# Mutating a minibinder against a flavodoxin-like protein

The target is a flavodoxin-like domain-containing protein, possibly represented here by a single domain. Its binding site is a largely hydrophobic surface formed by strands, helices and neighboring loops.

Target sequence: MINLASLIIIYDTKYGNTKLVAENIAEGINQAINITTEIVDIKDLKIEKITNFDAILIGTPNHWGGPVRGVKKLIDKLGKTDLNAKWIAVFDTYIKKDFEIALKKMEKRISEKIPNLKIITPGLSIKVEDMKGPVSEGEFLKAKEFGKKNSY

Starting binder, 65 residues: NKPDHIINQADAEKMFRESMARAERLIEQLKEKGFDNKELQKQFLATLKKIQIIMIFLTFAAMGQ

Predicted structure:
């Protein structure tokens, strides 16, 4: 298929776990679809870069029961930005029992701040064993496996 | 009333099928009116782009299963 769409994956990470998840998501998508994909650390992101992408993924570690402050600020700023993208989904990394907590808070904030974006649910919530990792056994399979089975 | 900006996997699958059907209809129109029709070409490419975008998110949703 002709490469028409573009995807940006934006993450914040403290110990590298959320970056690794972002990279595995990109690998899985690119195995299924030939599209332009860019992975960006939020700390290196210039907001102007986002405006030309067709699809947005945002990832956060769960810190203190929610998305990190930089991700919350990004969401607020996107609400004040004219975007080409009409579609967004989110992912988080969590420890223990915080499954989907940061992800759900991101979705709620996006719904409130950027009401014109379509939010694809559910997002992807990836367990890590400890704050410094590793990503739990089997969670990389979640991020990768679909690409091998869902080629279109 | 459900906000139209929240899309679950079933919604996305329906949108995919509708976009595929639209692409098929646009091909038939191009056959009839000529493949050099600029307006139909634009609509067809926009539909293909939408299909690719939906495929990205269906692919992402499948990762969580």
């Amino acid at each position: 298929m002709i490469n028409l769409a573009s995807l940006i994956i934006i993450y914040d990470t403290k110990y590298g776990n959320t970056k690794l998840v972002a990279e595995n998501i990109a690998e899985g998508i690119n195995q299924a679809i030939n599209i332009t994909t860019e992975i960006v650390d939020i700390k290196d992101l210039k907001i102007e870069k986002i405006t030309n992408f067709d699809a947005i993924l945002i990832g956060t570690p769960n810190h203190w029961g929610g998305p990190v402050r930089g991700v919350k600020k990004l969401i607020d700023k996107l609400g004040k930005t004219d975007l080409n993208a009409k579609w967004i989904a989110v992912f988080d990394t969590y420890i223990k029992k915080d499954f989907e907590i940061a992800l759900k808070k991101m979705e709620k904030r996006i719904s409130e701040k950027i009401p014109n974006l379509k939010i694809i649910t559910p997002g992807l919530s990836i367990k890590v064993e400890d704050m410094k990792g590793p990503v739990s056994e089997g969670e990389f399979l979640k991020a990768k496996e679909f690409g091998k089975k869902n080629s279109y | 009333n459900k906000p139209d900006h929240i899309i679950n996997q079933a919604d996305a699958e329906k949108m995919f099928r509708e976009s595929m059907a639209r692409a098929e209809r646009l091909i038939e129109q191009l056959k009839e009116k000529g493949f050099d029709n600029k307006e139909l070409q634009k609509q067809f490419l926009a539909t293909l782009k939408k299909i690719q975008i939906i495929m990205i998110f269906l692919t992402f949703a499948a990762m969580g299963q």

All structures and outcomes here are computed, and none has been confirmed by experiment. Each design mutates the parent, meaning the best binder so far.

## 1. His5→Asp + Gln52→Asn

This variant is predicted to be strongly affinity-lowering. Binder Gln52 hydrogen-bonds to the backbone of target Ile2, Leu4 and Ala5, whereas the shorter Asn loses those bonds, probably for lack of reach. Binder Asp5 trades packing against target Ser111 for a salt bridge with Lys118, so either mutation could contribute.

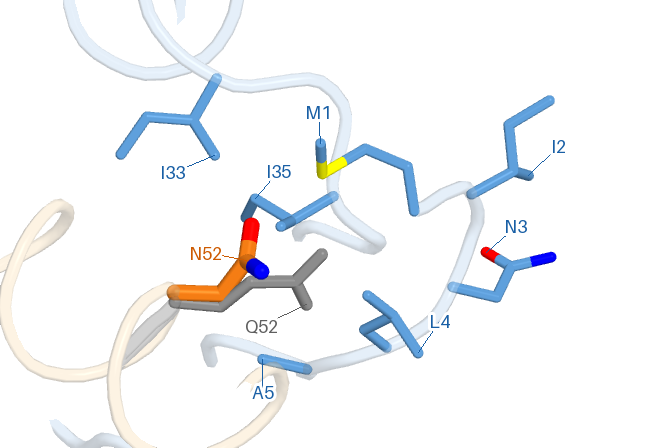
Gln52→Asn near target Ile2, Leu4 and Ala5, with the old side chain gray, the new one orange and target residues blue. Throughout, dashed lines are the polar contacts of just the one model drawn; the text counts only contacts that most of the models share.

## 2. Ile54→Leu + Gly64→Asp

If the binder takes on these mutations, its predicted engagement is roughly preserved, and the parent stays. Leu54 rests against target Trp87 as Ile did. Asp64 gains packing with target Leu124 but approaches the like charge of Glu100, effects that may cancel.

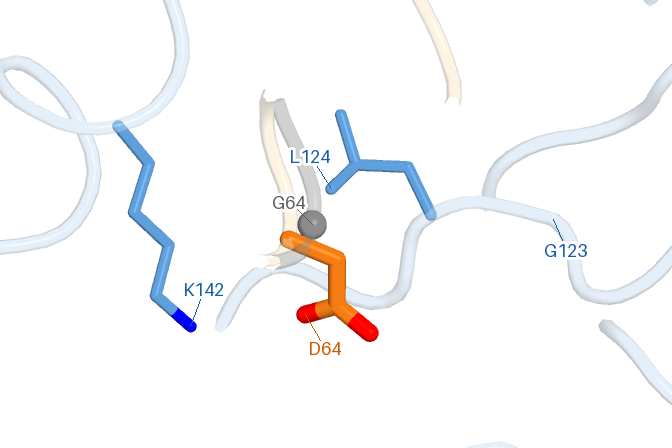
Gly64→Asp near target Gly123, Leu124 and Lys142.

## 3. Ala10→Glu + Thr59→Ile

For this pair, the model expects binding to rise, and the design becomes the parent. On the binder's second helix, Thr59 touches target Ile29 and Phe146; Ile adds Ala32 and Ile33. A nonpolar side chain plausibly suits this greasy patch better than a hydroxyl. Position 10 makes no lasting target contact, though an indirect contribution is possible.

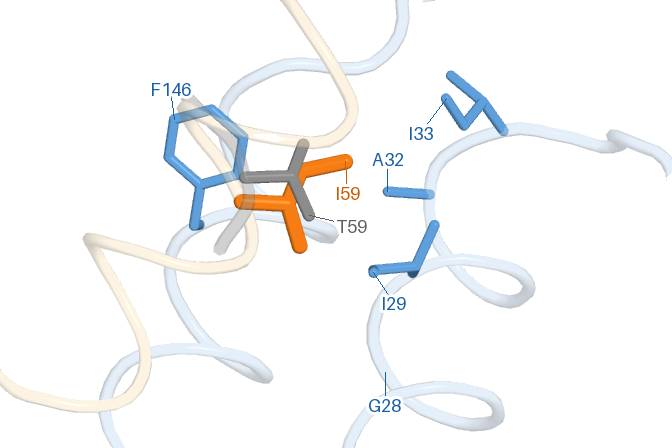
Thr59→Ile near target Ile29, Ala32, Ile33 and Phe146.

## 4. Lys49→Tyr + Ile59→Leu

The predicted direction for binding is steeply downward. Tyr49 replaces a salt bridge to target Asp54 with a hydrogen bond, and neighboring binder Leu48 loses target Leu4. Leu59 keeps the same partners as Ile, so suspicion falls on the bulky tyrosine.

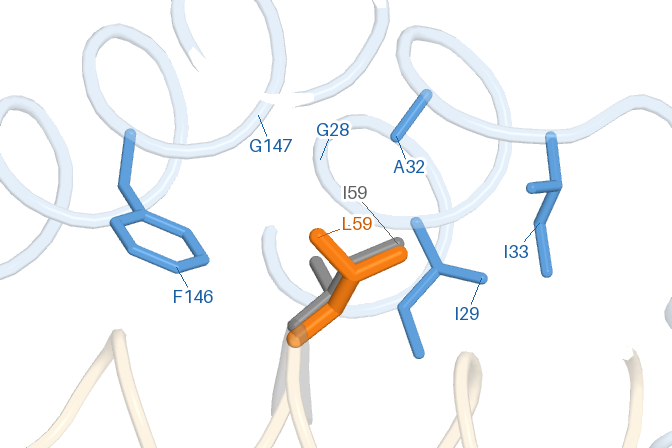
Ile59→Leu near target Ile29, Ala32, Ile33 and Phe146.

## 5. Gln52→Trp + Ile56→Phe

The model marks this variant as sharply affinity-lowering. Trp52 reaches the backbone of target Asn34 but gives up glutamine's hydrogen bonds. Phe56 retains target Leu7, Ile29 and Ile35 and adds Ala55, yet binder positions 49, 54 and 57 all lose some packing. The larger rings may unseat the helix.

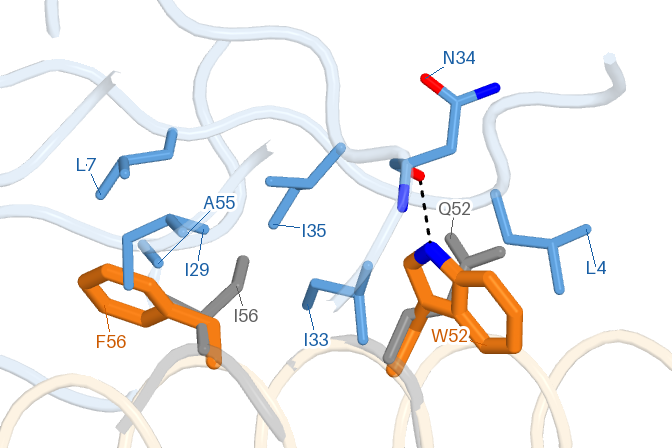
Gln52→Trp + Ile56→Phe near target Leu4, Leu7, Asn34 and Ile35.

## 6. Ala62→Ile + Gln65→Ile

With these mutations, engagement is expected to be impaired. Ile62 finds only target Phe146, which alanine already touches. At the binder's C-terminus, Ile65 loses the packing and hydrogen bond that Gln made with target Lys142, a possible source of the decline.

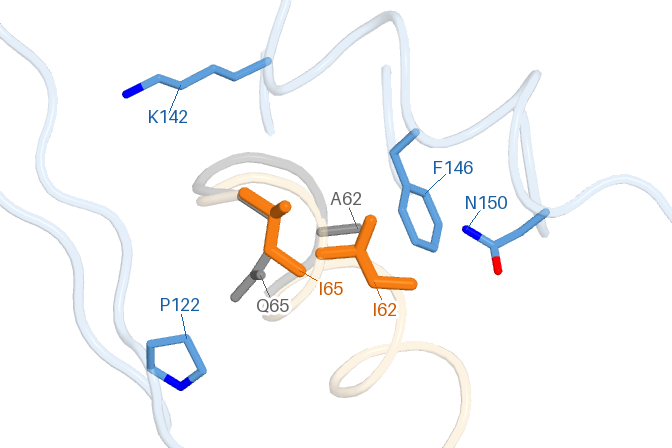
Ala62→Ile + Gln65→Ile near target Lys142 and Phe146.

## 7. Ile54→Leu + Ala61→Ile

Here the model expects binding to rise, and both mutations pass into the new parent. Binder Ala61 has no stable partner, whereas Ile reaches target Ile120 and Pro122. Leu54 simply maintains contact with target Trp87, so the added hydrophobic burial at 61 is the likelier explanation.

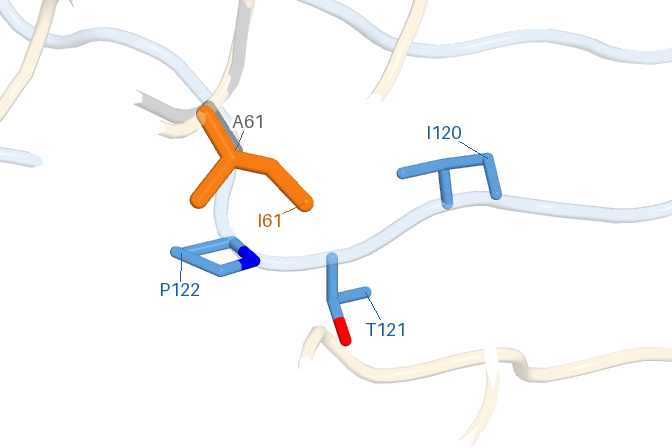
Ala61→Ile near target Ile120, Thr121 and Pro122.

## 8. Lys49→Val + Gln52→Val

Predicted binding heads sharply downward, and the model cannot place the binder reliably. Valine can supply neither the salt bridge to target Asp54 nor glutamine's bonds to the target backbone, which may explain the result.

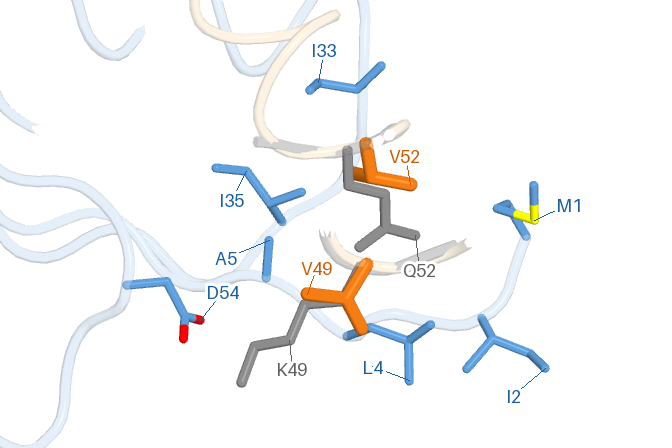
Lys49→Val + Gln52→Val overlaid on the parent's pose, near target Ile2, Leu4, Ala5 and Asp54.

## 9. Asn8→Asp + Leu54→Ile

This variant is computed to be affinity-preserving, and the parent stays. Binder position 8 only grazes target Thr121 before and after, and either residue at 54 meets target Trp87. That reverting 54 seems harmless supports Ile61 as the source of the gain in design 7.

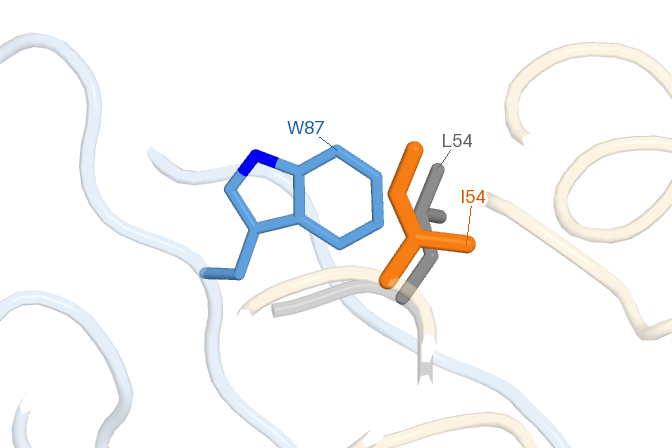
Leu54→Ile beside target Trp87.

## 10. Met55→Ser + Ile59→Leu

If the binder adopts this pair, its modelled engagement is about the same, so neither is kept. Ser55 retains target Ile33 but loses Tyr152. Leu59 keeps target Ala32 and exchanges Ile29 for Ile33, Phe146 and Asn150. Leucine's apparent acceptability here points again to Tyr49 as the problem in design 4.

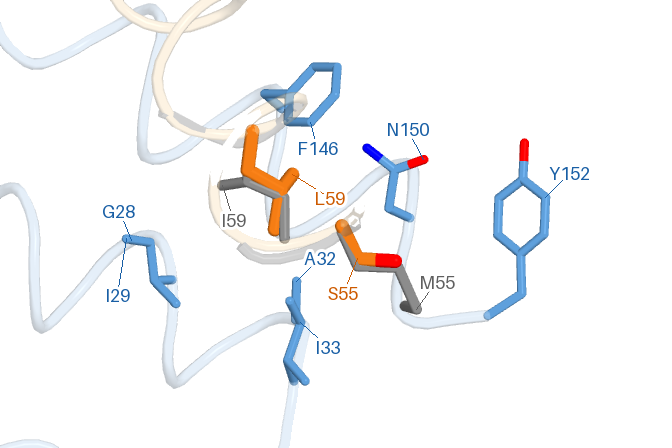
Met55→Ser + Ile59→Leu near target Ala32, Ile33, Phe146 and Tyr152.

## 11. Gln52→Gly + Ile53→Tyr

For these mutations, the model expects binding to fall steeply, and it finds no dependable arrangement for the complex. Glycine removes the hydrogen-bonding side chain at 52 and tends to destabilize helices. Tyrosine may also crowd the spot where Ile53 lies against target Asp54 and Trp87.

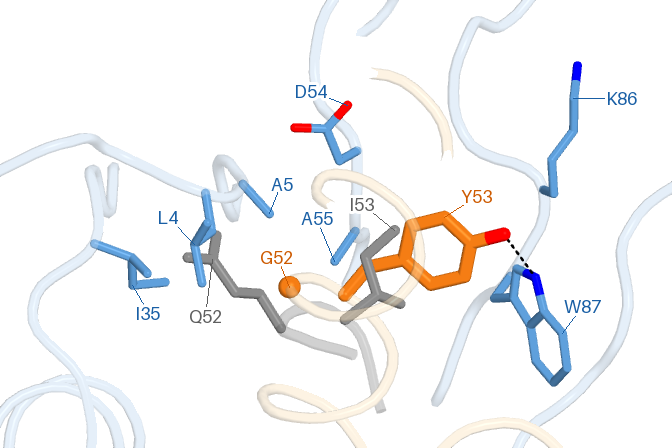
Gln52→Gly + Ile53→Tyr near target Leu4, Ala5, Asp54 and Trp87.

## 12. His5→Lys + Phe60→Ser

The computed effect on binding is strongly downward. Binder Phe60 nestles among target Ile25, Leu57, Ala89, Phe91, Gly123 and Leu124, while serine merely brushes Leu57 and Leu124, probably leaving a hydrophobic cavity. Binder Lys5 shifts a hydrogen bond from target Ser111 to Pro115, seemingly the milder change.

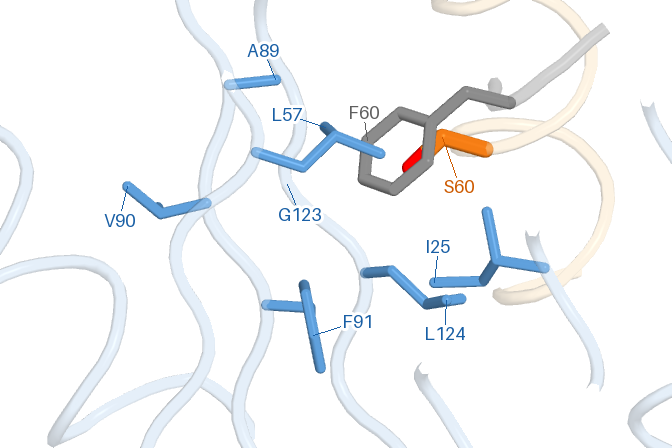
Phe60→Ser among target Ile25, Leu57, Ala89, Phe91 and Leu124.

## 13. Phe57→Asp + Ile59→Val

The prediction labels this variant severely affinity-lowering, with no trustworthy binding geometry. In the parent, Phe57 contacts target Ala55, Leu57, Trp87, Ile88, Ala89 and Ile120. Burying a carboxylate against these nonpolar strand residues is probably costlier than shortening Ile59, though the two changes are not separated.

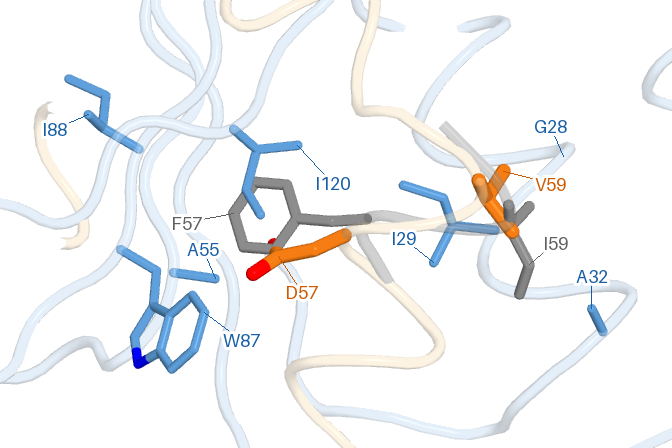
Phe57→Asp + Ile59→Val overlaid on the parent's pose, near target Ile29, Ala32, Trp87 and Ile120.

## 14. Ala62→Ser + Gly64→Ile

Given these mutations, the binder is predicted to engage less well. Ser62 still touches target Phe146, and Ile64 gains packing with target Pro122, Gly123 and Leu124. The contacts do not explain the decline, a reminder that touching more of the target need not help.

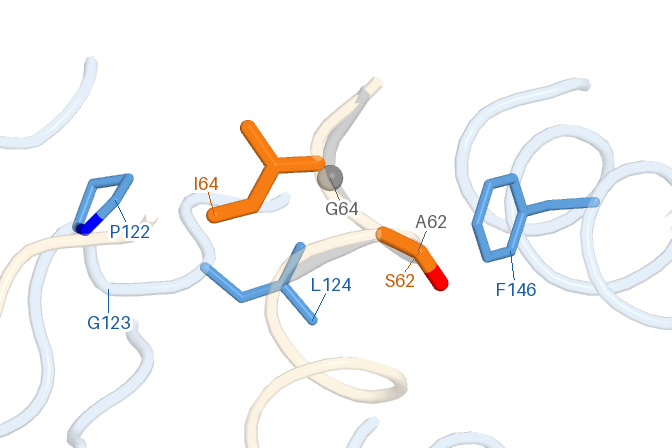
Ala62→Ser + Gly64→Ile near target Pro122, Leu124 and Phe146.

## 15. Gln52→Met + Ile59→Tyr

The model expects binding to fall. Met52 still lies against target Leu4 but lacks the amide that bonds to the backbone. Tyr59 gains a hydrogen bond to the backbone of target Asn150 while losing Ile29, as does binder Ile56. The new contacts apparently fail to offset the losses.

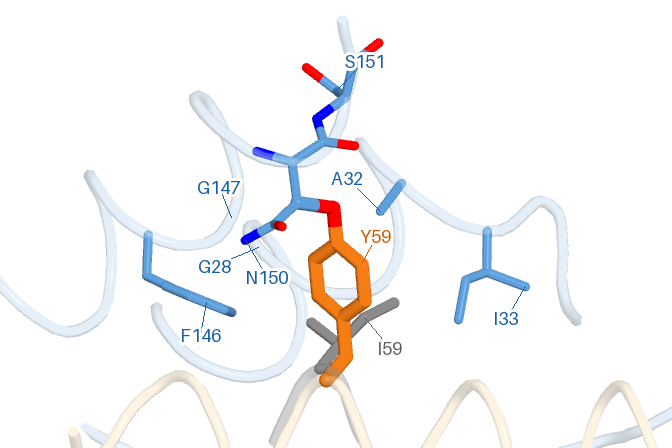
Ile59→Tyr near target Ala32, Phe146, Gly147 and Asn150.

## 16. Leu54→Asn + Gln65→Ile

Modelled binding moves far downward. Polar Asn54 loses target Trp87, and Ile65 gives up a faint contact with target Lys142. Ile65 also appears in the milder decline of design 6, so the larger drop suggests that position 54 needs a hydrophobic side chain.

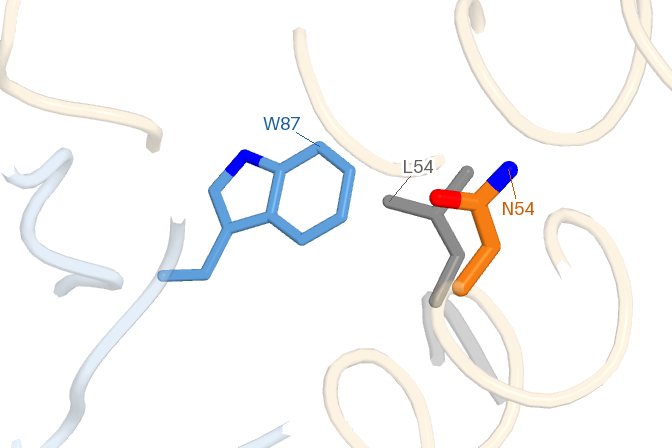
Leu54→Asn beside target Trp87.

## 17. Asp36→Glu + Ile61→Leu

This pair is predicted to be affinity-preserving and is not carried forward. Binder loop position 36 has no persistent target contact with either acid. Leu61 covers target Ile120 and Pro122 as Ile does, suggesting that this patch accepts either branching pattern.

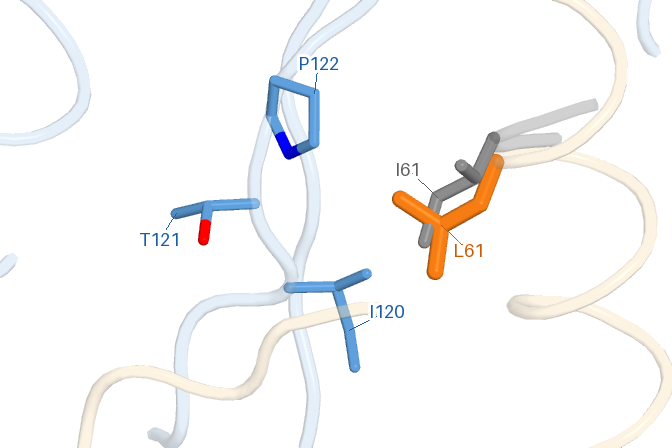
Ile61→Leu near target Ile120, Thr121 and Pro122.

## 18. Asp4→Glu + Phe60→Asp

If the binder takes on both, its engagement is expected to be badly impaired, and no reliable complex emerges. Binder Asp4 has no stable target contact to lose. The likelier cause is the charge replacing Phe60's ring in its hydrophobic pocket, consistent with the result for serine.

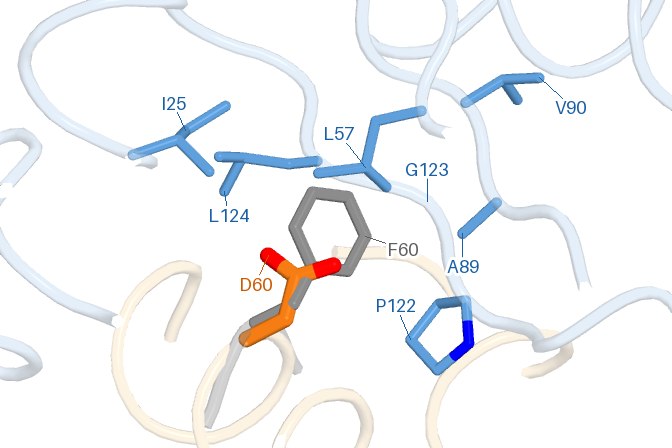
Phe60→Asp overlaid on the parent's pose, near target Ile25, Leu57, Ala89 and Leu124.

## 19. His5→Arg + Lys49→Asn

For this design, the model expects binding to hold, and the parent stays. Arg5 keeps the backbone pairing with target Ile119 and bonds to the backbone of Ser111 and Ile114. Asn49 replaces lysine's packing and salt bridge with hydrogen bonds to target Asp54 and the Leu4 backbone, so a positive charge at 49 appears dispensable.

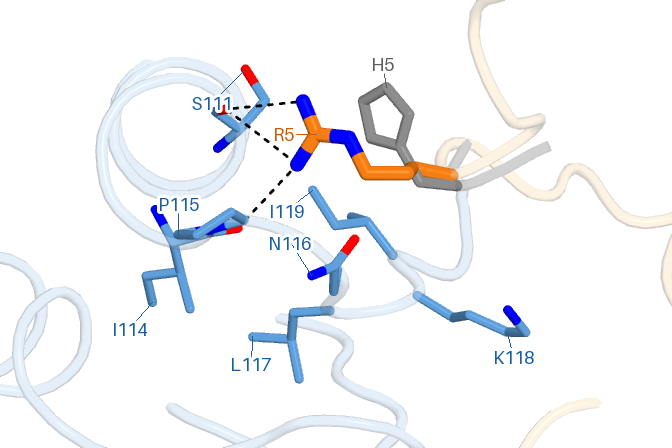
His5→Arg near target Ser111, Ile114 and Ile119.

## What this target wants

The best binder is design 7, which carries Ala10→Glu + Ile54→Leu + Thr59→Ile + Ala61→Ile. It is predicted to bind far better than the start, with a confidently modelled interface.

Final sequence: NKPDHIINQEDAEKMFRESMARAERLIEQLKEKGFDNKELQKQFLATLKKIQILMIFLIFIAMGQ

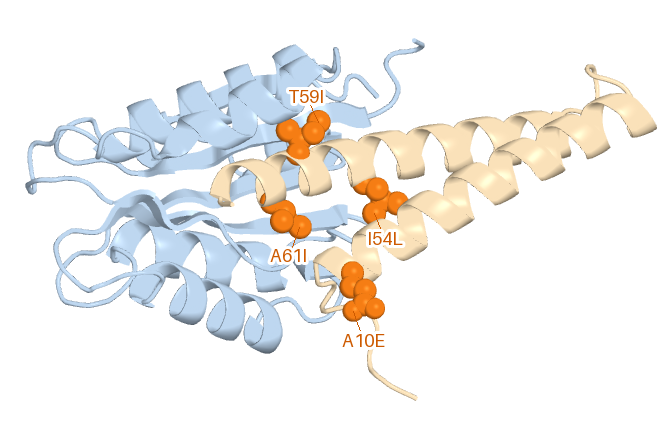
The final complex, with the target pale blue, the binder pale orange and side chains that differ from the start as orange spheres.

The predictions favor a helix with a broad hydrophobic face, accompanied by an N-terminal stretch whose backbone pairs with target Ile119 and Thr121. Binder Phe57 and Phe60 form the core, flanked by Ile53, Ile56 and Met63. Because mutations come in pairs, individual preferences are inferences, but Ile or Leu appears to suit position 54 against target Trp87, position 59 beside target Ala32, and position 61 over target Ile120 and Pro122.

Among polar contacts, the predictions favor Gln52, whose amide reaches the target's N-terminal backbone; every design that replaces it fares worse. Position 49 accepts Lys or Asn as a partner for target Asp54. The predictions argue against small polar or charged residues in place of the core phenylalanines, a polar residue at 54, and added aromatic bulk around 49, 52, 53 and 56.